A nanobody against UDP-N-acetylglucosamine kinase

One arginine stands out on this target. It lies on a helix with a leucine and a tyrosine close by in the sequence, so charge, grease and an aromatic ring are all within reach of a binder. What should a nanobody place against such a surface, and what should it keep away? The target is UDP-N-acetylglucosamine kinase from Cyanophyceae, perhaps one domain of it. Every structure here, and every gain, loss or tie, is a calculation and not a laboratory measurement.

Target sequence: MTAATPILTVIAGSNGSGKSTFTRYTQETLGVPVIDPDLEARIIRPDAPETAAIAGGKQALLRARSYLANNESFAVETTLSGNTYLKMMTQAKQKGWQVALLNE

Starting nanobody sequence: EVQLVESGGGVVQPGGSLRLSCVASRIMAMRFWQAWYRQTPGNQRDWLATIEGKIYTFYADSVKGRFTVSRDNAKNTVYLQMNSLRPEDTALYYCRDWFGKYWGQGTLVTVSS

Structure prediction before any mutation:
């Protein structure tokens, strides 16, 4: 029996008030963790999450690197701005992962 | 409507150890995160540690190497093992989970001679 090929799902787009609802639905439907930098900021600074955007982004990257290192599928929410997520998608492809893009 | 109850706080000497418990009122899902925080009077709550899934743990720099978060799903409980405690670790400690919208009462840890 062989392990399934890991998949990195990139959830792109803007879905304002529905973003948190879509994240919950995606985790329940796909059965994988969903990384959301805004949620990371709320975890780090629950009383003032707007002051933790940089720290939230750093935690999102740390979490993503951990999943990649452990060959566990995950999803990430992004607007596809910035080179970090593009590099991550390339790294996953180089490791033989599947990469999927979901627009909303 | 998951309620989380913190316990295990107390008075310990510097260098001592203490294990805090966070018990949920109903079964927690393995895929969701739980986190520990602490608060001193007049300050915001500081994030300390997060556990997600079976093996993913993350720590604030201030506690890395001294605190360990773990989870026992059979007991519906998350733990924070605190070693090498210092007086600056004196605080009210809280836990929270993915669904949580409310803070509990917390459990007080006092580190003093």
């Amino acid at each position: 029996m062989t392990a399934a090929t890991p998949i990195l799902t990139v959830i792109a787009g803007s879905n304002g008030s529905g973003k948190s609802t879509f994240t919950r639905y995606t985790q329940e439907t796909l059965g994988v963790p969903v990384i959301d930098p805004d949620l990371e900021a709320r975890i780090i600074r629950p009383d003032a999450p707007e002051t933790a955007a940089i720290a939230g982004g750093k935690q999102a990257l740390l979490r993503a690197r951990s999943y990649l290192a452990n060959n566990e599928s995950f999803a990430v929410e992004t607007t596809l701005s910035g080179n970090t997520y593009l590099k991550m998608m390339t790294q996953a492809k180089q490791k033989g992962w599947q990469v999927a893009l979901l627009n909303e | 409507e998951v309620q989380l109850v913190e316990s295990g706080g107390g008075v310990v000497q510097p260098g001592g150890s203490l294990r805090l418990s966070c018990v949920a009122s109903r079964i927690m899902a393995m895929r969701f995160w739980q986190a520990w925080y602490r608060q001193t009077p007049g300050n915001q709550r500081d994030w300390l540690a997060t556990i997600e899934g079976k093996i993913y743990t993350f720590y604030a720099d201030s506690v890395k190497g001294r605190f360990t978060v773990s989870r026992d799903n059979a007991k519906n409980t998350v733990y924070l093992q605190m070693n090498s405690l210092r007086p600056e670790d004196t605080a009210l400690y809280y836990c929270r989970d993915w669904f949580g919208k409310y803070w509990g009462q917390g459990t007080l840890v006092t580190v003093s001679s």

Residues are numbered sequentially along each chain. The arginine is the target's R63, and in the starting model the binder's E52, in CDR2, forms a salt bridge with it and hydrogen-bonds to the target's Y67. Nearby, the binder's Y56 lies along S66, Y67, N70 and E72, and F58 covers L62 and R63. CDR1 and CDR3 add R31, W33 and W98. The framework contributes too: Y37 meets the target's I43 and P46, W47 meets I44, and the binder's R45 and D46 pair with the target's D47 and R45. This design is the first parent sequence.

1. Problem: Two CDR2 mutations arrive together. E52D shortens an acid while keeping its charge, and Y56N replaces an aromatic ring with a small amide. How does the double mutant compare with the parent sequence? Solution: It is predicted to bind much worse, so the parent sequence stays. E52 had paired with R63 and hydrogen-bonded to Y67, while Y56 had lain across S66, Y67, N70 and E72 and hydrogen-bonded to E72. The mutant is not modelled reliably in any one position, so no new contacts can be read. Asparagine has no ring to cover that surface, which may matter, but the two mutations cannot be separated.

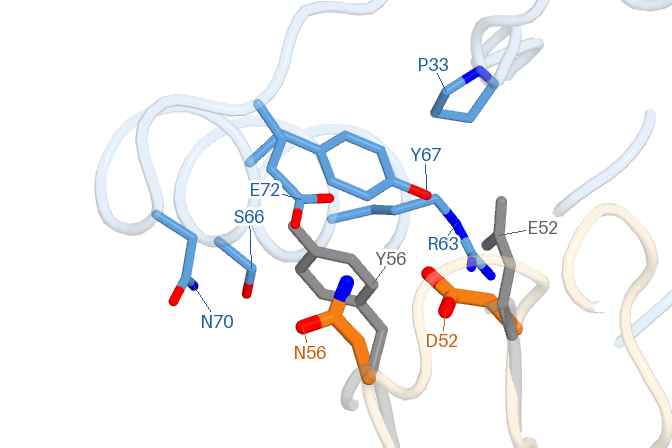
The mutations E52D and Y56N, with old side chains gray, new ones orange and the target's R63, S66, Y67 and E72 among the residues in blue. The close-ups each come from a single predicted structure, whose polar contacts are dashed; a bond that most other predictions lack is treated as absent in the text.

2. Problem: W98 sits in CDR3. The mutation W98Y keeps an aromatic ring but makes it smaller and adds a hydroxyl. Does the target notice? Solution: The mutant is a better predicted binder, and it becomes the parent sequence. W98 had rested on the target's R24, whereas Y98 lies against E28 and hydrogen-bonds to it. A likely reason is that tyrosine's hydroxyl suits a charged, polar neighbor.

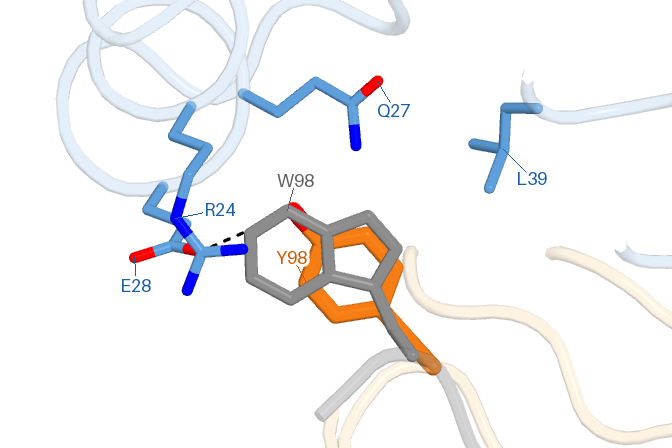
The mutation W98Y beside the target's R24 and E28.

3. Problem: R31 belongs to CDR1. The mutation R31Q removes its positive charge but leaves a fairly long polar side chain. Is the charge needed? Solution: Here the prediction barely moves: the mutant is about level with the parent sequence, which is kept. R31 had hydrogen-bonded to the backbone of the target's Q27 and E28 and touched G31. Q31 keeps only the hydrogen bond to the backbone of Q27. Perhaps a polar side chain is enough in this pose, where R31 has no salt bridge to lose.

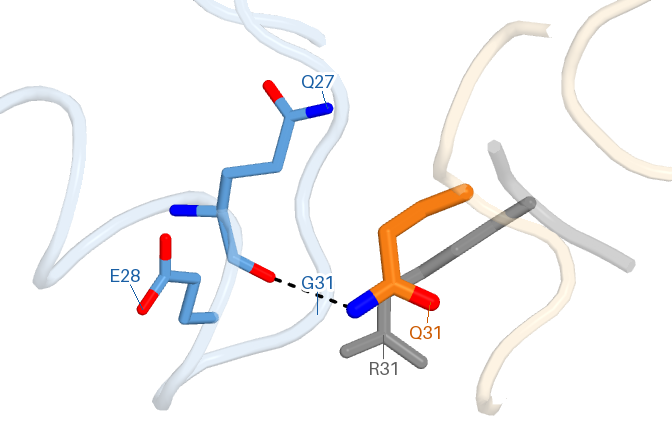
The mutation R31Q beside the target's Q27, E28 and G31.

4. Problem: F58E puts a negative charge in place of an aromatic ring in CDR2, and R96H changes a basic residue in CDR3. What becomes of the double mutant? Solution: It is predicted to bind far worse, and the parent sequence is unchanged. F58 had covered the target's L62 and R63, while R96 had made only slight contact with P46. The mutant has no dependable modelled position. A charged side chain is a poor match for L62, which may contribute, though R96H could also play a part.

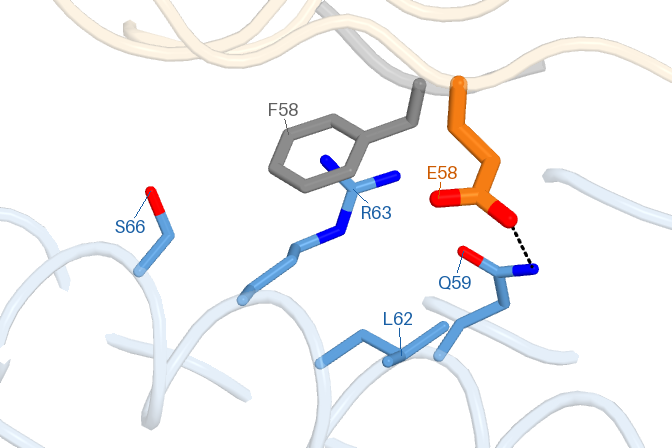
The mutation F58E beside the target's L62 and R63.

5. Problem: Two CDR1 mutations come together. M30S trades a greasy side chain for a small polar one, and W33Y exchanges one aromatic for another. Which way does the balance tip? Solution: Toward the mutant, which is predicted to bind better and becomes the parent sequence. M30 had no lasting contact with the target, and S30 has none either. W33 had touched I43; Y33 lies on R63 instead. Elsewhere, the binder's R31 gives up its hydrogen bonds to the backbone of Q27 and E28, but reaches P33 and forms a salt bridge with the target's E72. That new charge pair may help, though the gain belongs to the two mutations jointly.

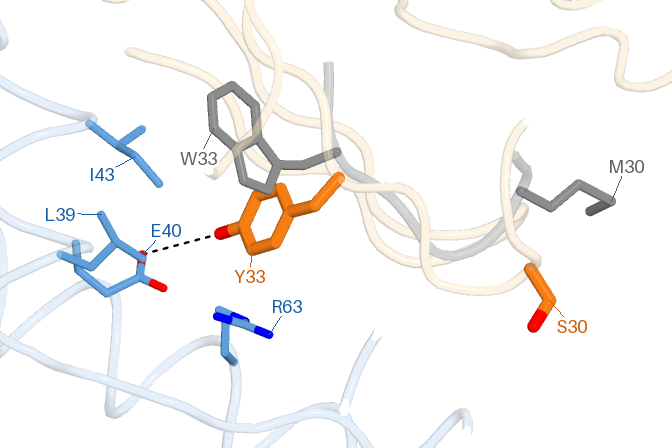
The mutations M30S and W33Y beside the target's I43 and R63.

6. Problem: Y56 returns, this time alone. The mutation Y56G removes the whole side chain. Can neighboring residues cover for it? Solution: Not according to the prediction: the mutant binds worse, and the parent sequence stands. The contacts of Y56 with S66, Y67, N70 and E72 shrink to a faint touch on Y67. The binder's F32 and I55 pick up contacts, but R31 loses its salt bridge with E72. Glycine has no side chain with which to replace the ring, the probable root of the loss.

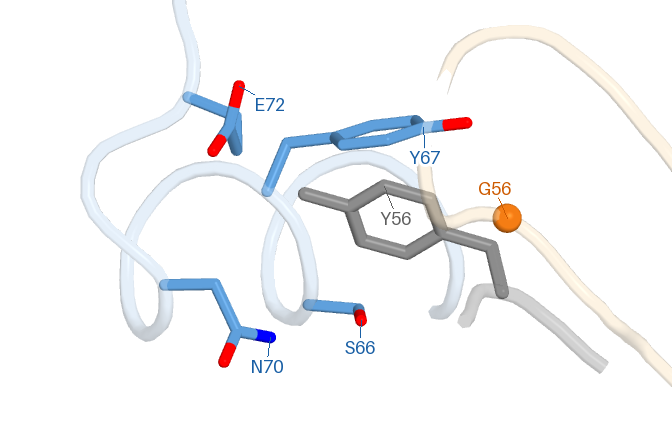
The mutation Y56G beside the target's S66, Y67, N70 and E72.

7. Problem: G100 lies in CDR3. The mutation G100E adds a long, negatively charged side chain where there was none. Is it useful? Solution: The mutant is a poorer predicted binder, so the parent sequence remains. G100 had no lasting contact, and E100 only grazes the target's R24. Opposite charges might have been expected to help, and the contacts do not explain why the prediction falls.

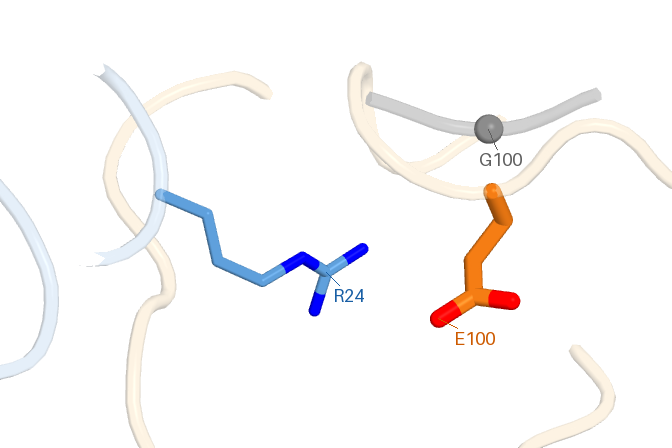
The mutation G100E beside the target's R24.

8. Problem: R31S tests the same CDR1 position as R31Q, but with a short side chain and in a parent sequence where R31 now pairs with E72. Does the earlier tolerance hold? Solution: It does not; the mutant is predicted to bind much worse and is not carried forward. R31 had touched Q27, G31 and P33 as well as pairing with E72. S31 makes only slight contact with E28. F32 and F99 gain some contacts, while E52 no longer lies against Y67. Serine is short and uncharged, so it cannot keep the salt bridge.

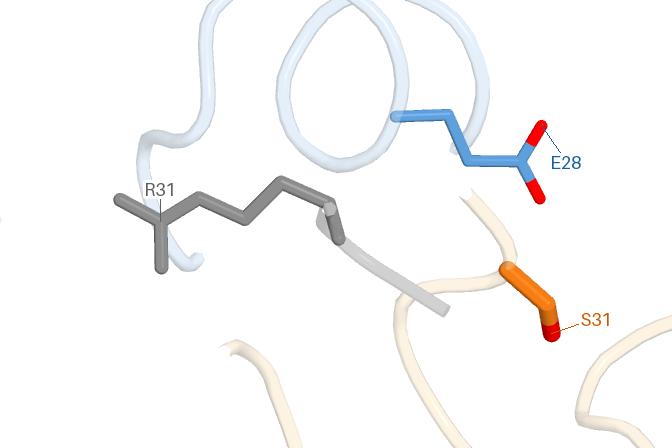
The mutation R31S beside the target's E28, with the earlier binder laid onto the new pose.

9. Problem: Y56G appears again, now joined by F99Y in CDR3, which adds a hydroxyl to an aromatic ring. Does the partner change the picture? Solution: The double mutant is still predicted to bind worse than the parent sequence, which is retained. G56 has no lasting contact. F99 had touched T23, R24, E28 and L39, with a hydrogen bond from its backbone to R24; Y99 touches Q27 and L39. I55 gains contacts, but R31 loses its pairing with E72. Y56G alone was already unfavorable, so losing that ring probably matters here, while the share of F99Y stays open.

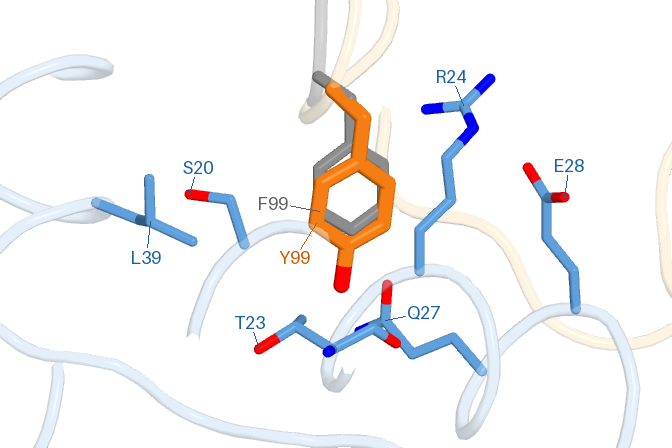
The mutation F99Y beside the target's R24, Q27, E28 and L39.

10. Problem: In CDR3, Y98F removes a hydroxyl and F99Q replaces a ring with an amide. What do the two cost or gain together? Solution: Together they make a poorer predicted binder, and the parent sequence holds. Y98 had rested on L39 and I43 and hydrogen-bonded to E40 and R63. F98 keeps the greasy contacts but not the hydrogen bonds, and Q99 has no lasting contact. Phenylalanine lacks the hydroxyl those bonds need, a plausible part of the loss, although F99Q may contribute as well.

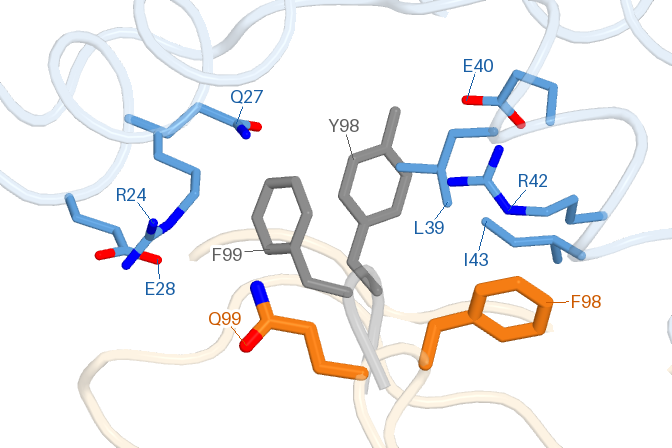
The mutations Y98F and F99Q beside the target's R24, L39, E40 and I43.

11. Problem: Y56T puts a small polar side chain in CDR2, and R96W puts a large aromatic one in CDR3. Can the second offset the first? Solution: The double mutant is predicted to bind far worse, so the parent sequence stays in place. T56 still touches Y67 and hydrogen-bonds to N70 and E72, and W96 now rests on I43, where R96 had little contact. Yet the whole binder shifts: Y33 leaves R63, Q44 leaves D47, and Y98 loses its hydrogen bond to E40. Those losses may outweigh the local gains, but neither mutation can be blamed alone.

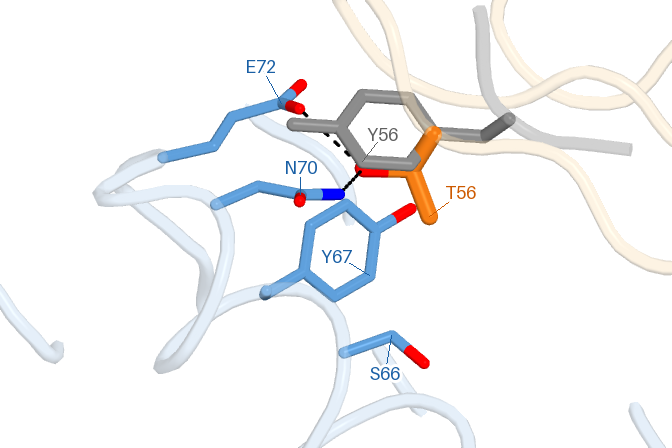
The mutation Y56T beside the target's S66, Y67, N70 and E72.

12. Problem: F58L keeps a greasy side chain in CDR2 but gives up the ring. Is grease enough? Solution: Seemingly not, since the mutant is predicted to bind worse and the parent sequence is kept. F58 had covered L62 and R63; L58 touches Q59 instead. Y56 gains contact with R63 but loses its contacts with E72, and E52 no longer lies on Y67. Leucine is smaller and has no aromatic face, which may be why it fails to stand in.

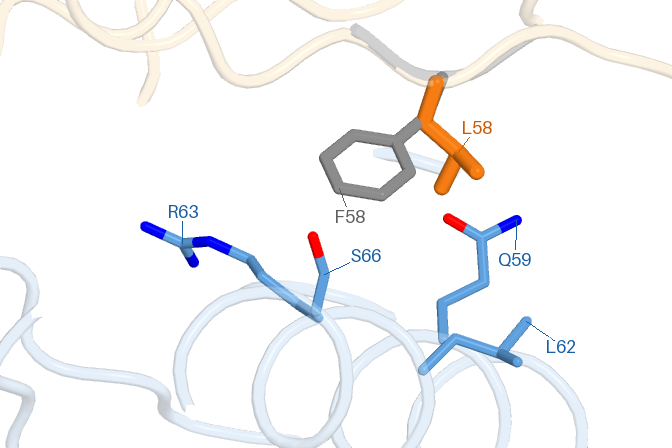
The mutation F58L beside the target's Q59, L62 and R63.

13. Problem: Y98D replaces the CDR3 tyrosine with a short acid. Would a charge serve as well as a hydroxyl? Solution: The mutant is a poorer predicted binder, and the parent sequence is unaltered. Y98 had touched L39 and I43 and hydrogen-bonded to E40 and R63, but D98 has no lasting contact. The binder also shifts, and R31 loses G31, P33 and its salt bridge with E72. A negative charge sits poorly near the target's E40 and its greasy neighbors, a reasonable explanation.

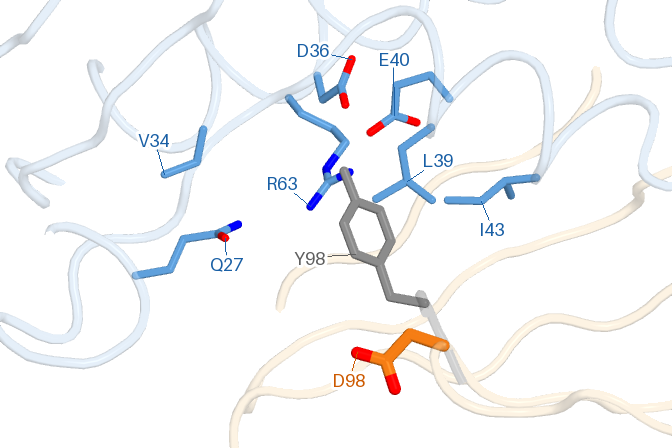
The mutation Y98D beside the target's L39, E40, I43 and R63.

14. Problem: Y33L removes a ring from CDR1, and F99Y adds a hydroxyl in CDR3. How does this pair fare? Solution: It is predicted to bind better, and the double mutant becomes the parent sequence. Y33 had lain on R63, while L33 touches Q27. Y99 keeps T23, R24 and L39 but drops E28 and the backbone hydrogen bond to R24. Elsewhere, E52 gains a hydrogen bond to Q27, and the binder's D97 forms a salt bridge with R24. These new polar links may account for the gain, which the two mutations share.

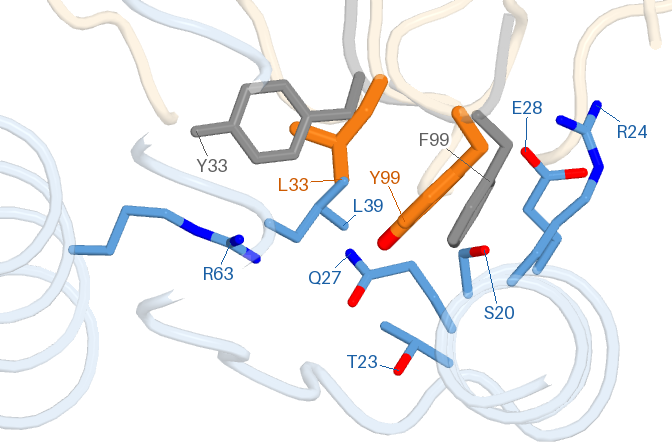
The mutations Y33L and F99Y beside the target's R24, Q27, L39 and R63.

15. Problem: R31L and E52F replace two charged residues, one in CDR1 and one in CDR2, with greasy ones. Can grease stand in for charge? Solution: The double mutant is predicted to bind much worse, leaving the parent sequence as it was. R31 had paired with E72, and E52 with R63, alongside hydrogen bonds from E52 to Q27 and Y67. No reliable position is modelled for the mutant. Neither new side chain can form a salt bridge, which probably hurts, though the two effects are not separated.

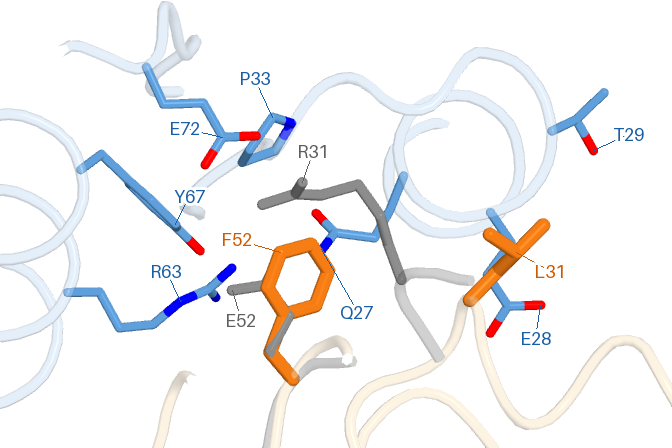
The mutations R31L and E52F beside the target's R63, Y67 and E72, with the mutant laid onto the parent's pose.

16. Problem: Y56G is tried alone once more, in the latest parent sequence. Is the ring still needed with the new neighbors in place? Solution: Yes, by this prediction: the mutant binds worse, and the parent sequence is not replaced. G56 has no lasting contact. K54 forms a salt bridge with E72 and I55 touches S66, but A29 leaves E28, and R31 leaves Q27 and G31. Again, glycine offers nothing in place of the ring, and the neighbors' gains do not appear to make up for it.

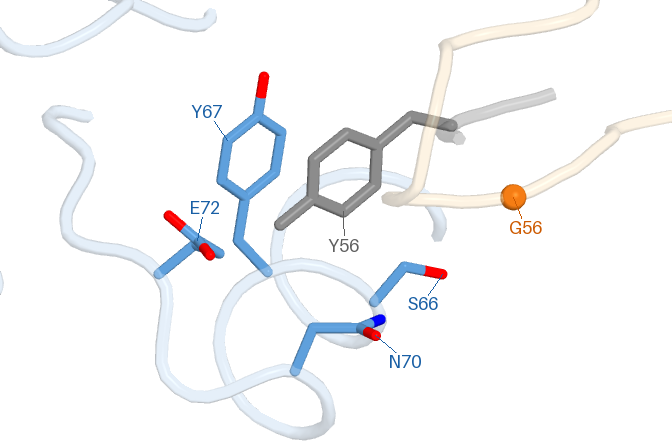
The mutation Y56G beside the target's S66, Y67, N70 and E72 in the later parent sequence.

The best design overall is therefore the Y33L and F99Y double mutant. It differs from the starting nanobody by M30S, W33L, W98Y and F99Y, and is predicted to bind far better than that start.

Final nanobody sequence: EVQLVESGGGVVQPGGSLRLSCVASRIMASRFLQAWYRQTPGNQRDWLATIEGKIYTFYADSVKGRFTVSRDNAKNTVYLQMNSLRPEDTALYYCRDYYGKYWGQGTLVTVSS

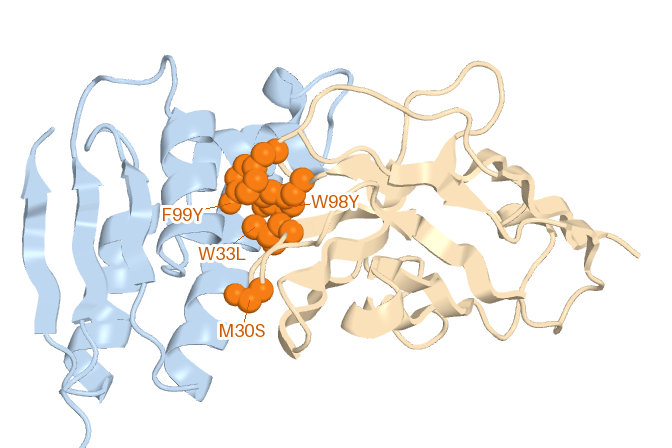
The whole final complex, target pale blue and binder pale orange, with the side chains that differ from the start shown as orange spheres.

What, then, does this target want from a binder? Around R63 and Y67, the predictions favor an acid at position 52 and an aromatic ring at 56. Y56G is unfavorable in two different parent sequences, and no replacement at 56 does well, though asparagine and threonine were tried only with partners. Both changes at 52 also came with partners, so the case for E52 rests mostly on its contacts. At 58, the predictions favor phenylalanine over L62 and R63: leucine alone is worse, and glutamate fails in company.

In CDR1, position 31 suits a long polar side chain. Glutamine matched arginine before the salt bridge with E72 appeared, but serine did much worse once it had. Position 33 is more permissive, since both tyrosine and leucine appear in improved designs, each with a partner mutation.

In CDR3, position 98 favors tyrosine, which can meet L39 and I43 and still hydrogen-bond to E40. Tryptophan and aspartate both rank below it, and phenylalanine does so in a pair. Position 99 seems to want an aromatic ring near R24 and L39, but the choice between phenylalanine and tyrosine is unsettled. D97 pairs with R24 yet sits close to the like-charged E28, a possible weak point.

What the predictions advise against is stripping the ring from 56, shortening 31, putting an acid at 98, or adding one at 100.